Mutational analysis of a minibinder against DnaK

The surface that the binder covered on its target, molecular chaperone DnaK, was largely helical and combined exposed hydrophobic side chains with arginines and glutamates. The binder was a 75-residue minibinder that met this surface mainly through its first two helices. All structures and outcomes were computational predictions, and none was measured in the laboratory.

Target sequence: MADSDRVRELLHAEDAATRRLIATLSSDIKDLSAAREGDNSDDEHDPEGSTLAFERSQADTLLRQSEERLIAIAEAEQRLERGTFGICTLCGNPIPEVRLEIRPYAPTCVACAS

Starting binder sequence: SPKLREILLRILREFRFYVDDEEIDFLEDMFERVFEDDGNDEVFEEFLKEIEKIVENHPELRRFRKEVEEIMEDR

Structure prediction before any mutation:
């Protein structure tokens, strides 16, 4: 069983790493949007424009995921203070330790996550 | 093997920054099946193939390529 101080340290480190990723992704999306604006070609066969759209879509996906992760981390901190950390919020069963070792902010067991 | 488990756990933690959560859910399920259930060789082999695919597809994860190759060779 993980020590609550150790879990708190993991959640804090996860929050910091996630915020750095959000900053990087936000900058990438801003740069990709600026490149698209300057490339206002009428050519329907613009492969560079298609590549930029794919890259922006990938960055958008990761950004959204990272923003949701910050929320999950904050909620996990609340569960830790409340004494319910490690209990699936949907079914009430213990969350497997391996899942929490990989993602300490996980609110549910794997079965409930789908 | 406790040493192998720790290596793979560390690798999965790093993957979370480069792949989406749905793929991590899949890898976590396979990790649990390998180390908590009977740990049959087919599941373990499939797990390593998925890890290798991710390492090859993400330049930031190439530092794990050597570790993954060593694990696969020992099998």
């Amino acid at each position: 069983m993980a020590d609550s101080d150790r879990v708190r340290e993991l959640l804090h480190a996860e929050d910091a790493a996630t915020r750095r990723l959000i900053a990087t992704l936000s900058s990438d999306i801003k740069d990709l949007s600026a490149a698209r604006e300057g490339d206002n070609s009428d050519d329907e066969h613009d492969p560079e424009g298609s590549t930029l759209a794919f890259e922006r879509s990938q960055a958008d996906t990761l950004l959204r995921q990272s923003e949701e992760r910050l929320i999950a981390i904050a909620e996990a901190e609340q569960r830790l203070e409340r004494g319910t950390f490690g209990i699936c919020t949907l079914c009430g069963n213990p969350i497997p330790e391996v899942r929490l070792e990989i993602r300490p902010y996980a609110p549910t067991c794997v079965a409930c996550a789908s | 093997s406790p040493k192998l488990r720790e290596i793979l756990l560390r690798i999965l933690r790093e993957f979370r920054f480069y792949v989406d959560d749905e793929e991590i859910d899949f890898l976590e399920d396979m990790f649990e099946r390998v180390f908590e259930d009977d740990g049959n060789d087919e599941v373990f082999e499939e797990f390593l193939k998925e890890i290798e695919k991710i390492v090859e597809n993400h330049p930031e994860l190439r530092r794990f390529r050597k570790e993954v190759e060593e694990i696969m060779e020992d099998r």

In the starting model, the binder's first helix lay against target Glu101 and Ile102 and extended toward Glu14, Leu21 and Arg69. Its second helix presented acidic residues to target Arg99 and Arg103 and reached Val98. Each design was made from, and compared with, the best design so far, termed the baseline.

1. When Glu28→Val was introduced into the binder, predicted binding stayed about the same. Glu28, in the second helix, had rested against target Arg99 and Ile102 and formed salt bridges with Arg99 and Arg103. Valine kept the packing without the charge, which suggested that nonpolar contact supplied much of this position's value. The mutation was not retained.

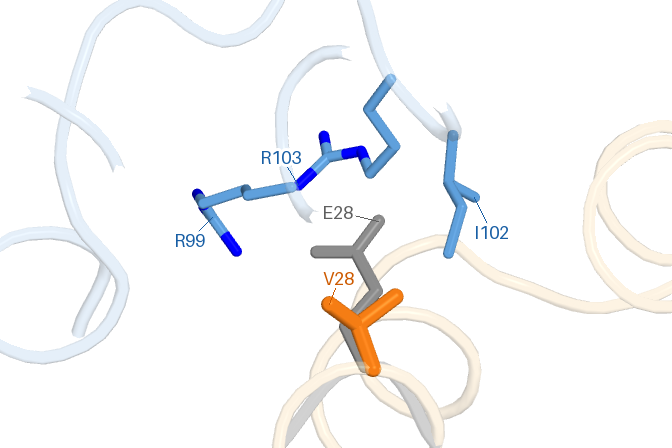
Glu28→Val beside target Arg99, Ile102 and Arg103, with the old side chain in gray, the new one in orange and target residues in blue. Dashes in these pictures mark polar contacts in a single prediction; the discussion ignores those that don't recur across predictions.

2. For the Leu9→Phe and Asp21→Glu design, the computed verdict was an equivalent binder. Phenylalanine covered target Glu101 and Ile102 as leucine had. At the start of the second helix, the longer Glu21 kept a salt bridge to target Arg103 but gave up Arg69 and the hydrogen bonds to Gln65, which were apparently dispensable here. The baseline was unchanged.

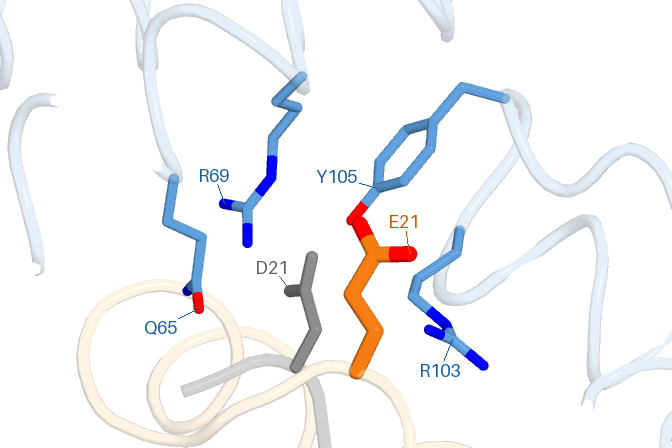
Asp21→Glu with target Gln65, Arg69, Arg103 and Tyr105.

3. Arg16→Leu was assessed, and the binder was predicted to outperform the baseline. Arg16, late in the first helix, had formed a salt bridge with target Glu14 and a hydrogen bond to the Ile102 backbone, but lay close to the like charge of Arg69. Leucine lost those side-chain bonds while keeping the backbone hydrogen bond to Arg69 and the packing against Ile102 and Arg103. Binder Phe17 and Phe31 also gained contact with target Thr18 and Ile102, respectively. Relief of charge repulsion probably contributed, and this design became the baseline.

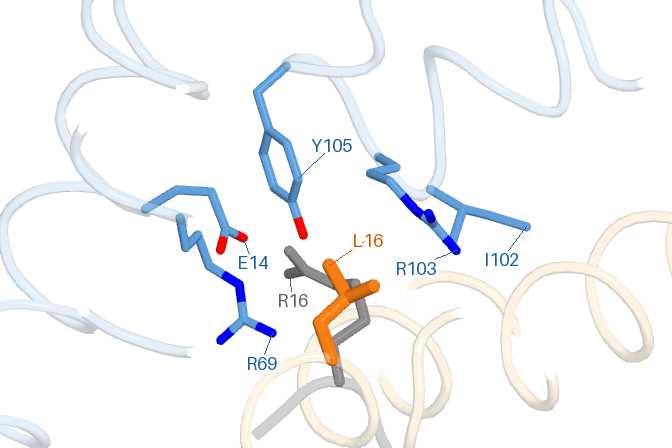
Arg16→Leu with target Glu14, Arg69, Ile102, Arg103 and Tyr105.

4. The design examined next carried Leu9→Trp, Arg13→Lys and Glu32→His, and its modelled binding was far weaker than the baseline's. Leu9 and Arg13 had both contacted target Ile102, Arg13 had hydrogen-bonded to the Glu101 backbone, and Glu32 had touched Val98. The variant could not be placed reliably on the target, so no single mutation could be blamed. It was discarded.

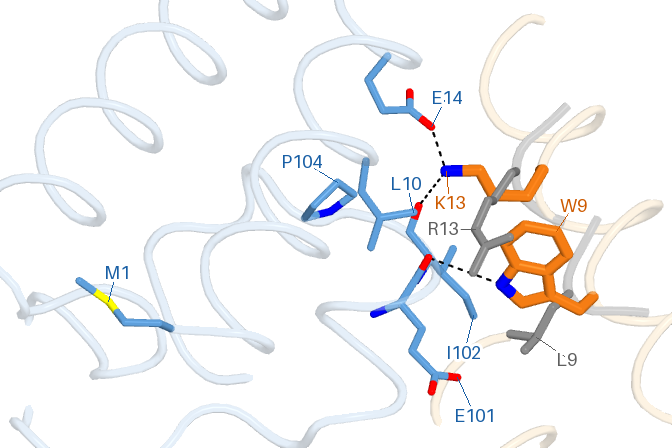
Arg13→Lys and Leu9→Trp with target Leu10, Glu14, Glu101, Ile102 and Pro104.

5. Predicted affinity after Leu16→Trp and Glu28→Tyr stood far below that of the baseline. Both original residues had lain against target Ile102 and Arg103 or its neighbor Arg99. Large rings may have crowded this patch, and tyrosine could not replace the salt bridges of Glu28, but no dependable complex emerged to test either idea. Neither mutation was kept.

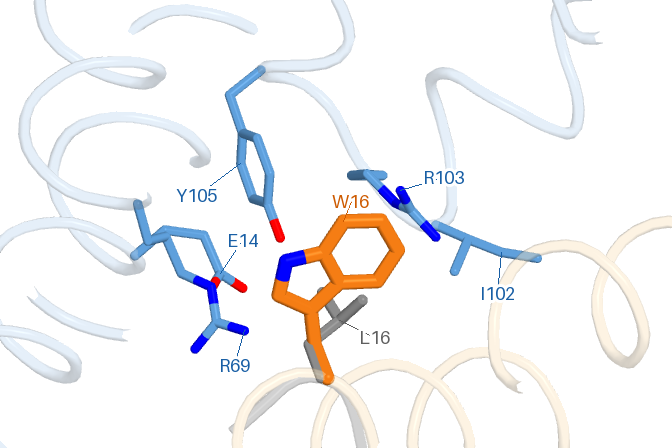
Leu16→Trp, overlaid on the baseline's pose, with target Glu14, Arg69, Ile102, Arg103 and Tyr105.

6. With Glu28→Gln, Glu36→Phe and Glu60→Asp introduced, binding was predicted to weaken sharply. Glu36 had contacted target Val98, while Glu60, in the fourth helix, had only grazed Leu62. Glutamine removed the charge facing target Arg99 and Arg103, although valine had done so earlier without penalty. The binding mode became uncertain, the cause remained unresolved, and the baseline was kept.

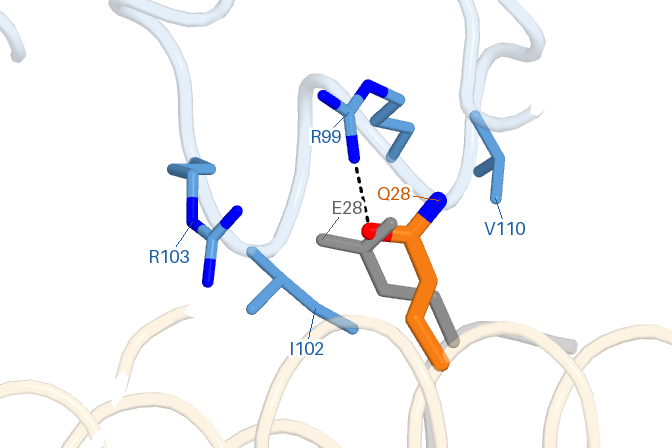
Glu28→Gln with target Arg99, Ile102, Arg103 and Val110.

7. The design with Leu9→Glu, Leu16→Ile and Glu36→His was judged an impaired binder in the prediction. Glu9 lost target Ile102 and placed a negative charge beside Glu101. The β-branched Ile16 exchanged Ile102 for Tyr105, His36 made no persistent contact, and the contacts gained in design 3 disappeared. Repulsion and poorer coverage of Ile102 were plausible causes, and the mutations were dropped.

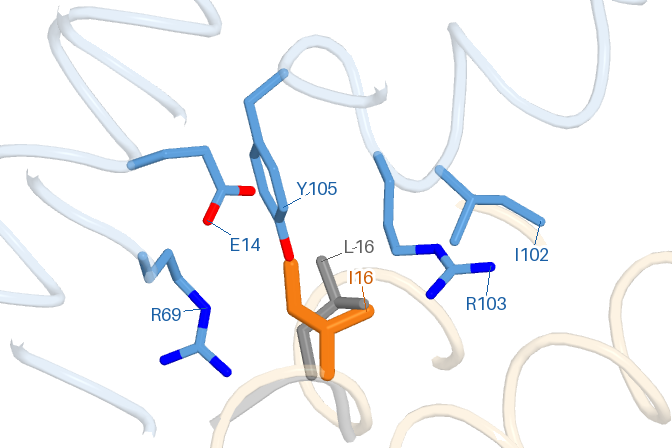
Leu16→Ile with target Glu14, Arg69, Ile102, Arg103 and Tyr105.

8. Assessed together, Leu12→Ile, Leu16→Gln and Glu32→Lys gave a binder expected to perform like the baseline. Ile12 preserved the first helix's contact with target Ile102. Gln16 traded leucine's packing for contact with Tyr105 and hydrogen bonds to Glu14, Tyr105 and the Ile102 backbone, while Lys32 left Val98. Position 16 thus appeared to accept a neutral polar side chain. The design was not adopted.

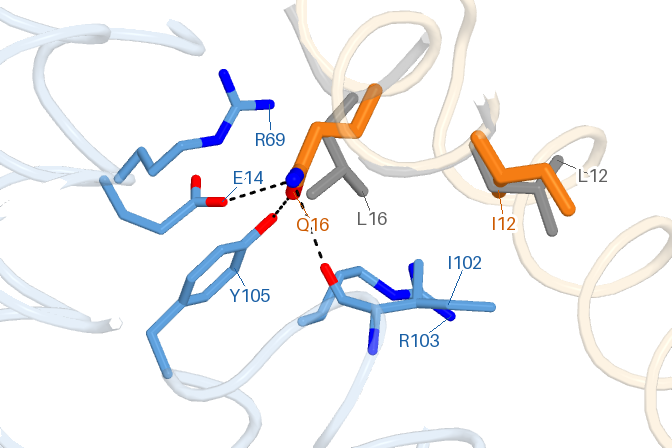
Leu16→Gln and Leu12→Ile with target Glu14, Arg69, Ile102, Arg103 and Tyr105.

9. In the variant with Asp25→Leu and Glu36→Arg, computed binding was on par with the baseline's. Leu25, in the second helix, replaced salt bridges to target Arg99 and Arg103 with hydrophobic contact to Val110, perhaps an even exchange. Arg36 no longer held against Val98. Neither mutation was carried forward.

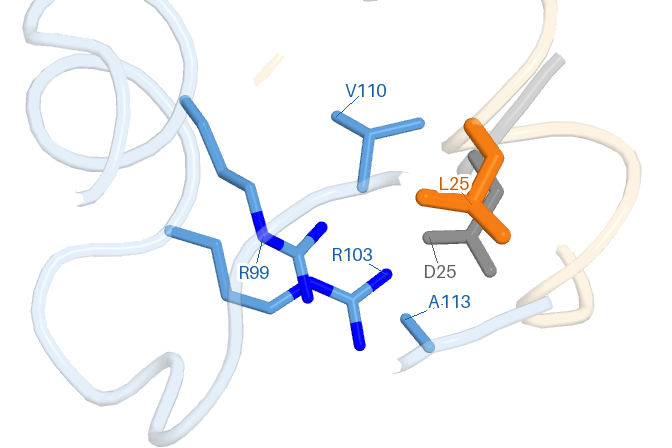
Asp25→Leu with target Arg99, Arg103, Val110 and Ala113.

10. After Arg5→Lys, Glu28→Arg and Glu60→Trp, modelled affinity fell far below the baseline level. Arg5 had paired with target Glu101, and Glu60 had been marginal to the interface. Arg28 put a positive charge where glutamate had bridged target Arg99 and Arg103, making repulsion a likely but unisolated cause. No credible docked structure was obtained, and the design was set aside.

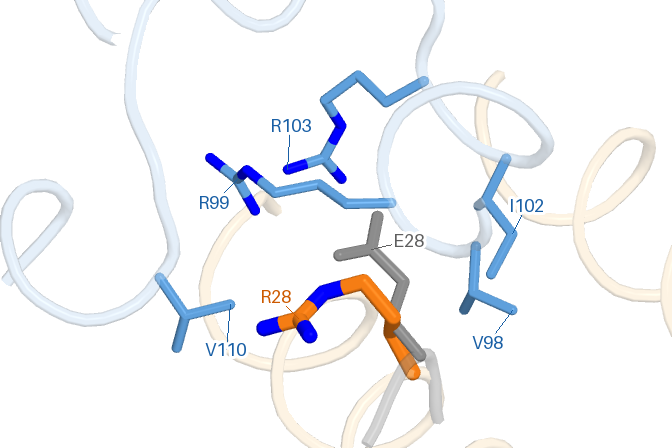
Glu28→Arg with target Val98, Arg99, Ile102, Arg103 and Val110.

11. When Phe17→Leu and Glu32→Asp were introduced, predicted binding improved. Phe17, near the end of the first helix, had spanned target Ala17, Thr18 and Leu21. Leucine kept only Ala17 among these but gained a backbone hydrogen bond to Arg69, and binder Arg13 reached target Leu10. Asp32 stayed against Val98. The smaller side chains may have let the binder seat more closely, and both entered the baseline.

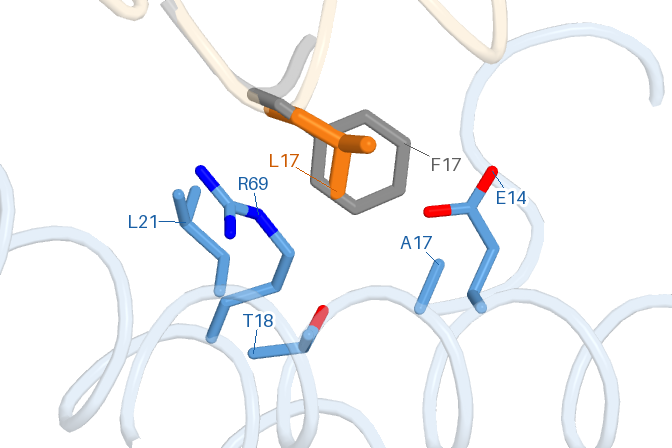
Phe17→Leu with target Glu14, Ala17, Thr18, Leu21 and Arg69.

12. For Val19→Ala with Ile24→Met, the predicted verdict was an improved binder. Position 19, in the loop after the first helix, only brushed target Gln65 before and after. Met24 touched Ile102 and Arg103 lightly, where isoleucine had packed against Arg103. Binder Leu16 shifted from target Ile102 to Glu14, and binder Glu6 lost a salt bridge to target Arg6. These contacts did not explain the gain. Both mutations were carried forward.

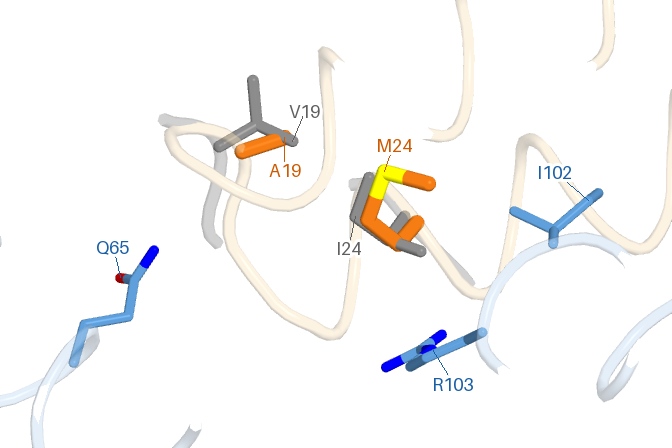
Ile24→Met and Val19→Ala with target Gln65, Ile102 and Arg103.

13. Glu28→Ala and Phe31→Leu were assessed, and the binder was predicted to underperform the baseline by a wide margin. Phe31, in the second helix, had covered target Val98 and Ile102. Alanine was uncharged and probably too short to reproduce the packing of Glu28, so the pair may have left this hydrophobic patch underfilled. The model found no convincing placement, and the baseline stood.

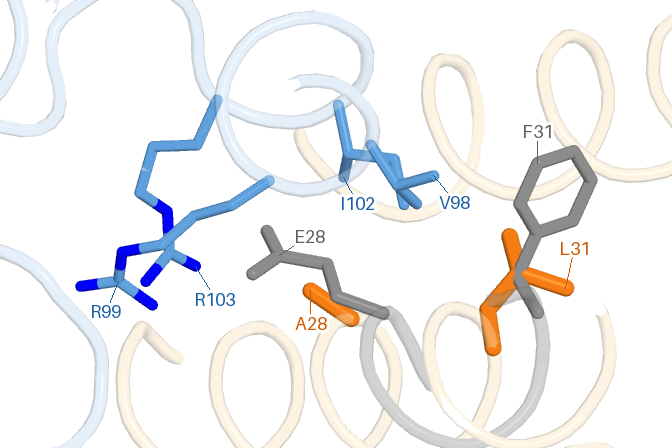
Glu28→Ala and Phe31→Leu with target Val98, Arg99, Ile102 and Arg103.

14. The next variant combined Leu16→Val and Glu28→Ser, and its expected binding was weaker than the baseline's. Val16 exchanged target Glu14 for Ile102 and kept its other contacts. Ser28 lost the salt bridges and the packing against Arg99, retaining only slight contact with Val98 and Ile102. That loss seemed the likelier cause, although β-branching at position 16 may have contributed. Neither mutation was retained.

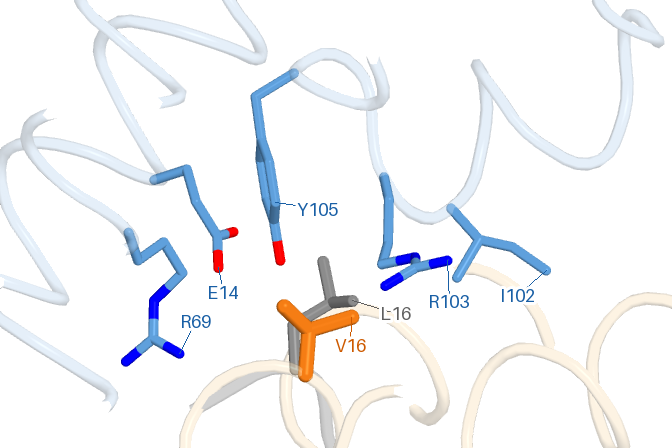
Leu16→Val with target Glu14, Arg69, Ile102, Arg103 and Tyr105.

15. Computed affinity after Leu17→Arg and Asp32→Glu stood below that of the baseline. Arg17 gained a salt bridge to target Glu14 but lost the backbone hydrogen bond to Arg69, and Glu32 scarcely reached Val98. Binder Leu16 moved from target Glu14 and Tyr105 to Ile102, and binder Asp21 lost its pairing with Arg103. The new salt bridge apparently did not offset these changes, and the design was rejected.

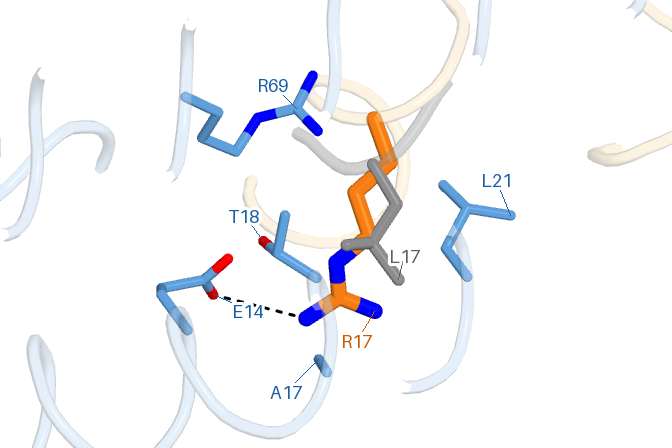
Leu17→Arg with target Glu14, Ala17, Thr18, Leu21 and Arg69.

16. On introduction of Leu16→Trp and Glu28→Gln, predicted binding weakened greatly. Leu16 had fitted among target Glu14, Arg103 and Tyr105, possibly too tight a space for an indole ring, and Gln28 lacked the charge to pair with Arg99 and Arg103. Each mutation had appeared in an earlier design that also lacked a reliable bound structure, but neither was tested alone. The baseline was retained.

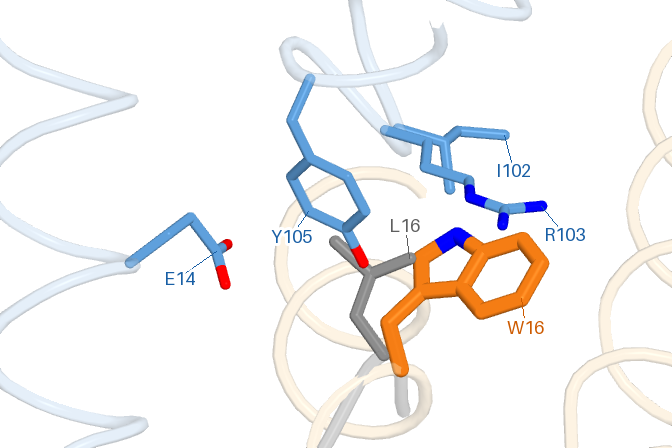
Leu16→Trp with target Glu14, Ile102, Arg103 and Tyr105.

17. The design carrying Leu9→Tyr, Leu16→Ala and Phe31→Leu was rated an improved binder by the prediction. Tyr9 extended leucine's coverage of target Glu101 and Ile102 to Val98. Ala16 kept only Arg103 and the backbone hydrogen bond to Arg69, and Leu31 kept only Val98. Binder Arg13 replaced Arg5 as the salt-bridge partner of target Glu101, while binder Met24 and Phe35 settled against Arg103 and Val98, respectively. The gain could not be apportioned, but the tolerance of Leu31 here pointed to Ala28 as the likelier liability in design 13. This design became the baseline.

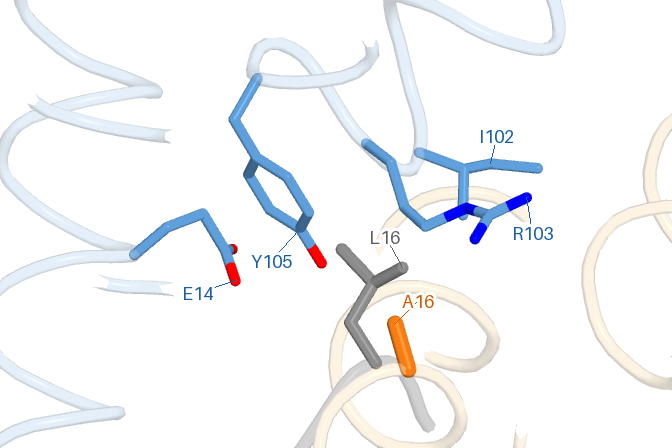
Leu16→Ala with target Glu14, Ile102, Arg103 and Tyr105.

18. Tyr18→Ser and Met24→Trp were assessed, and the binder was modelled as falling far short of the baseline. Tyr18, at the end of the first helix, had covered target Leu21 and Leu62, which serine was probably too small to do. Tryptophan added bulk where Met24 had met Arg103. With no trustworthy complex, the two effects could not be separated, and both mutations were discarded.

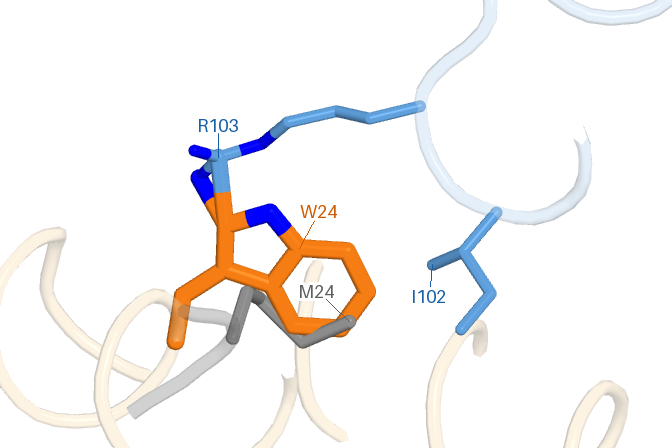
Met24→Trp with target Ile102 and Arg103.

Design 17 was the best overall, with a confidently modelled interface and predicted binding far better than that of the starting binder. It carried Leu9→Tyr, Arg16→Ala (by way of leucine), Phe17→Leu, Val19→Ala, Ile24→Met, Phe31→Leu and Glu32→Asp.

Final binder sequence: SPKLREILYRILREFALYADDEEMDFLEDMLDRVFEDDGNDEVFEEFLKEIEKIVENHPELRRFRKEVEEIMEDR

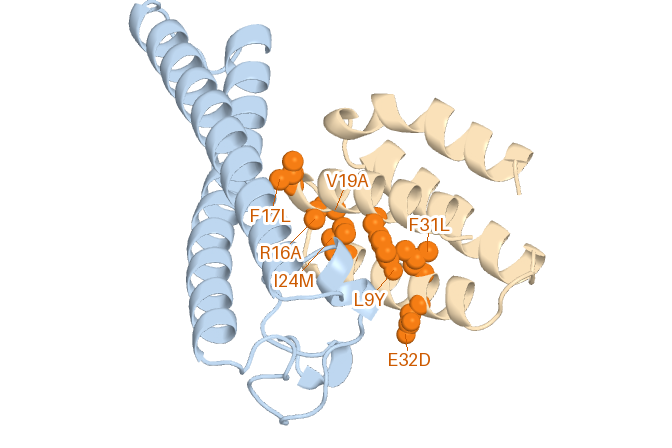
The final complex, with the target in pale blue, the binder in pale orange and side chains that differ from the start as orange spheres.

The predictions favored hydrophobic coverage of target Val98 and Ile102, supplied by binder Tyr9, Leu12, Leu31 and Phe35, with Arg13 pairing with target Glu101. Opposite target Arg99 and Arg103, the best design kept Asp21, Asp25 and Glu28, although hydrophobic replacements at 25 or 28 could be tolerated. Near target Arg69, the predictions favored uncharged side chains of modest size, alanine or leucine at binder position 16 and leucine at 17, with their backbones hydrogen-bonded to that arginine. Binder Tyr18 covered target Leu21 and Leu62.

The predictions disfavored arginine at binder position 16. On evidence from combined mutations only, they also disfavored arginine at 17 or 28, an acid at 9, tryptophan at 9, 16 or 24, β-branching at 16, serine at 18, and alanine, serine, glutamine or tyrosine in place of Glu28.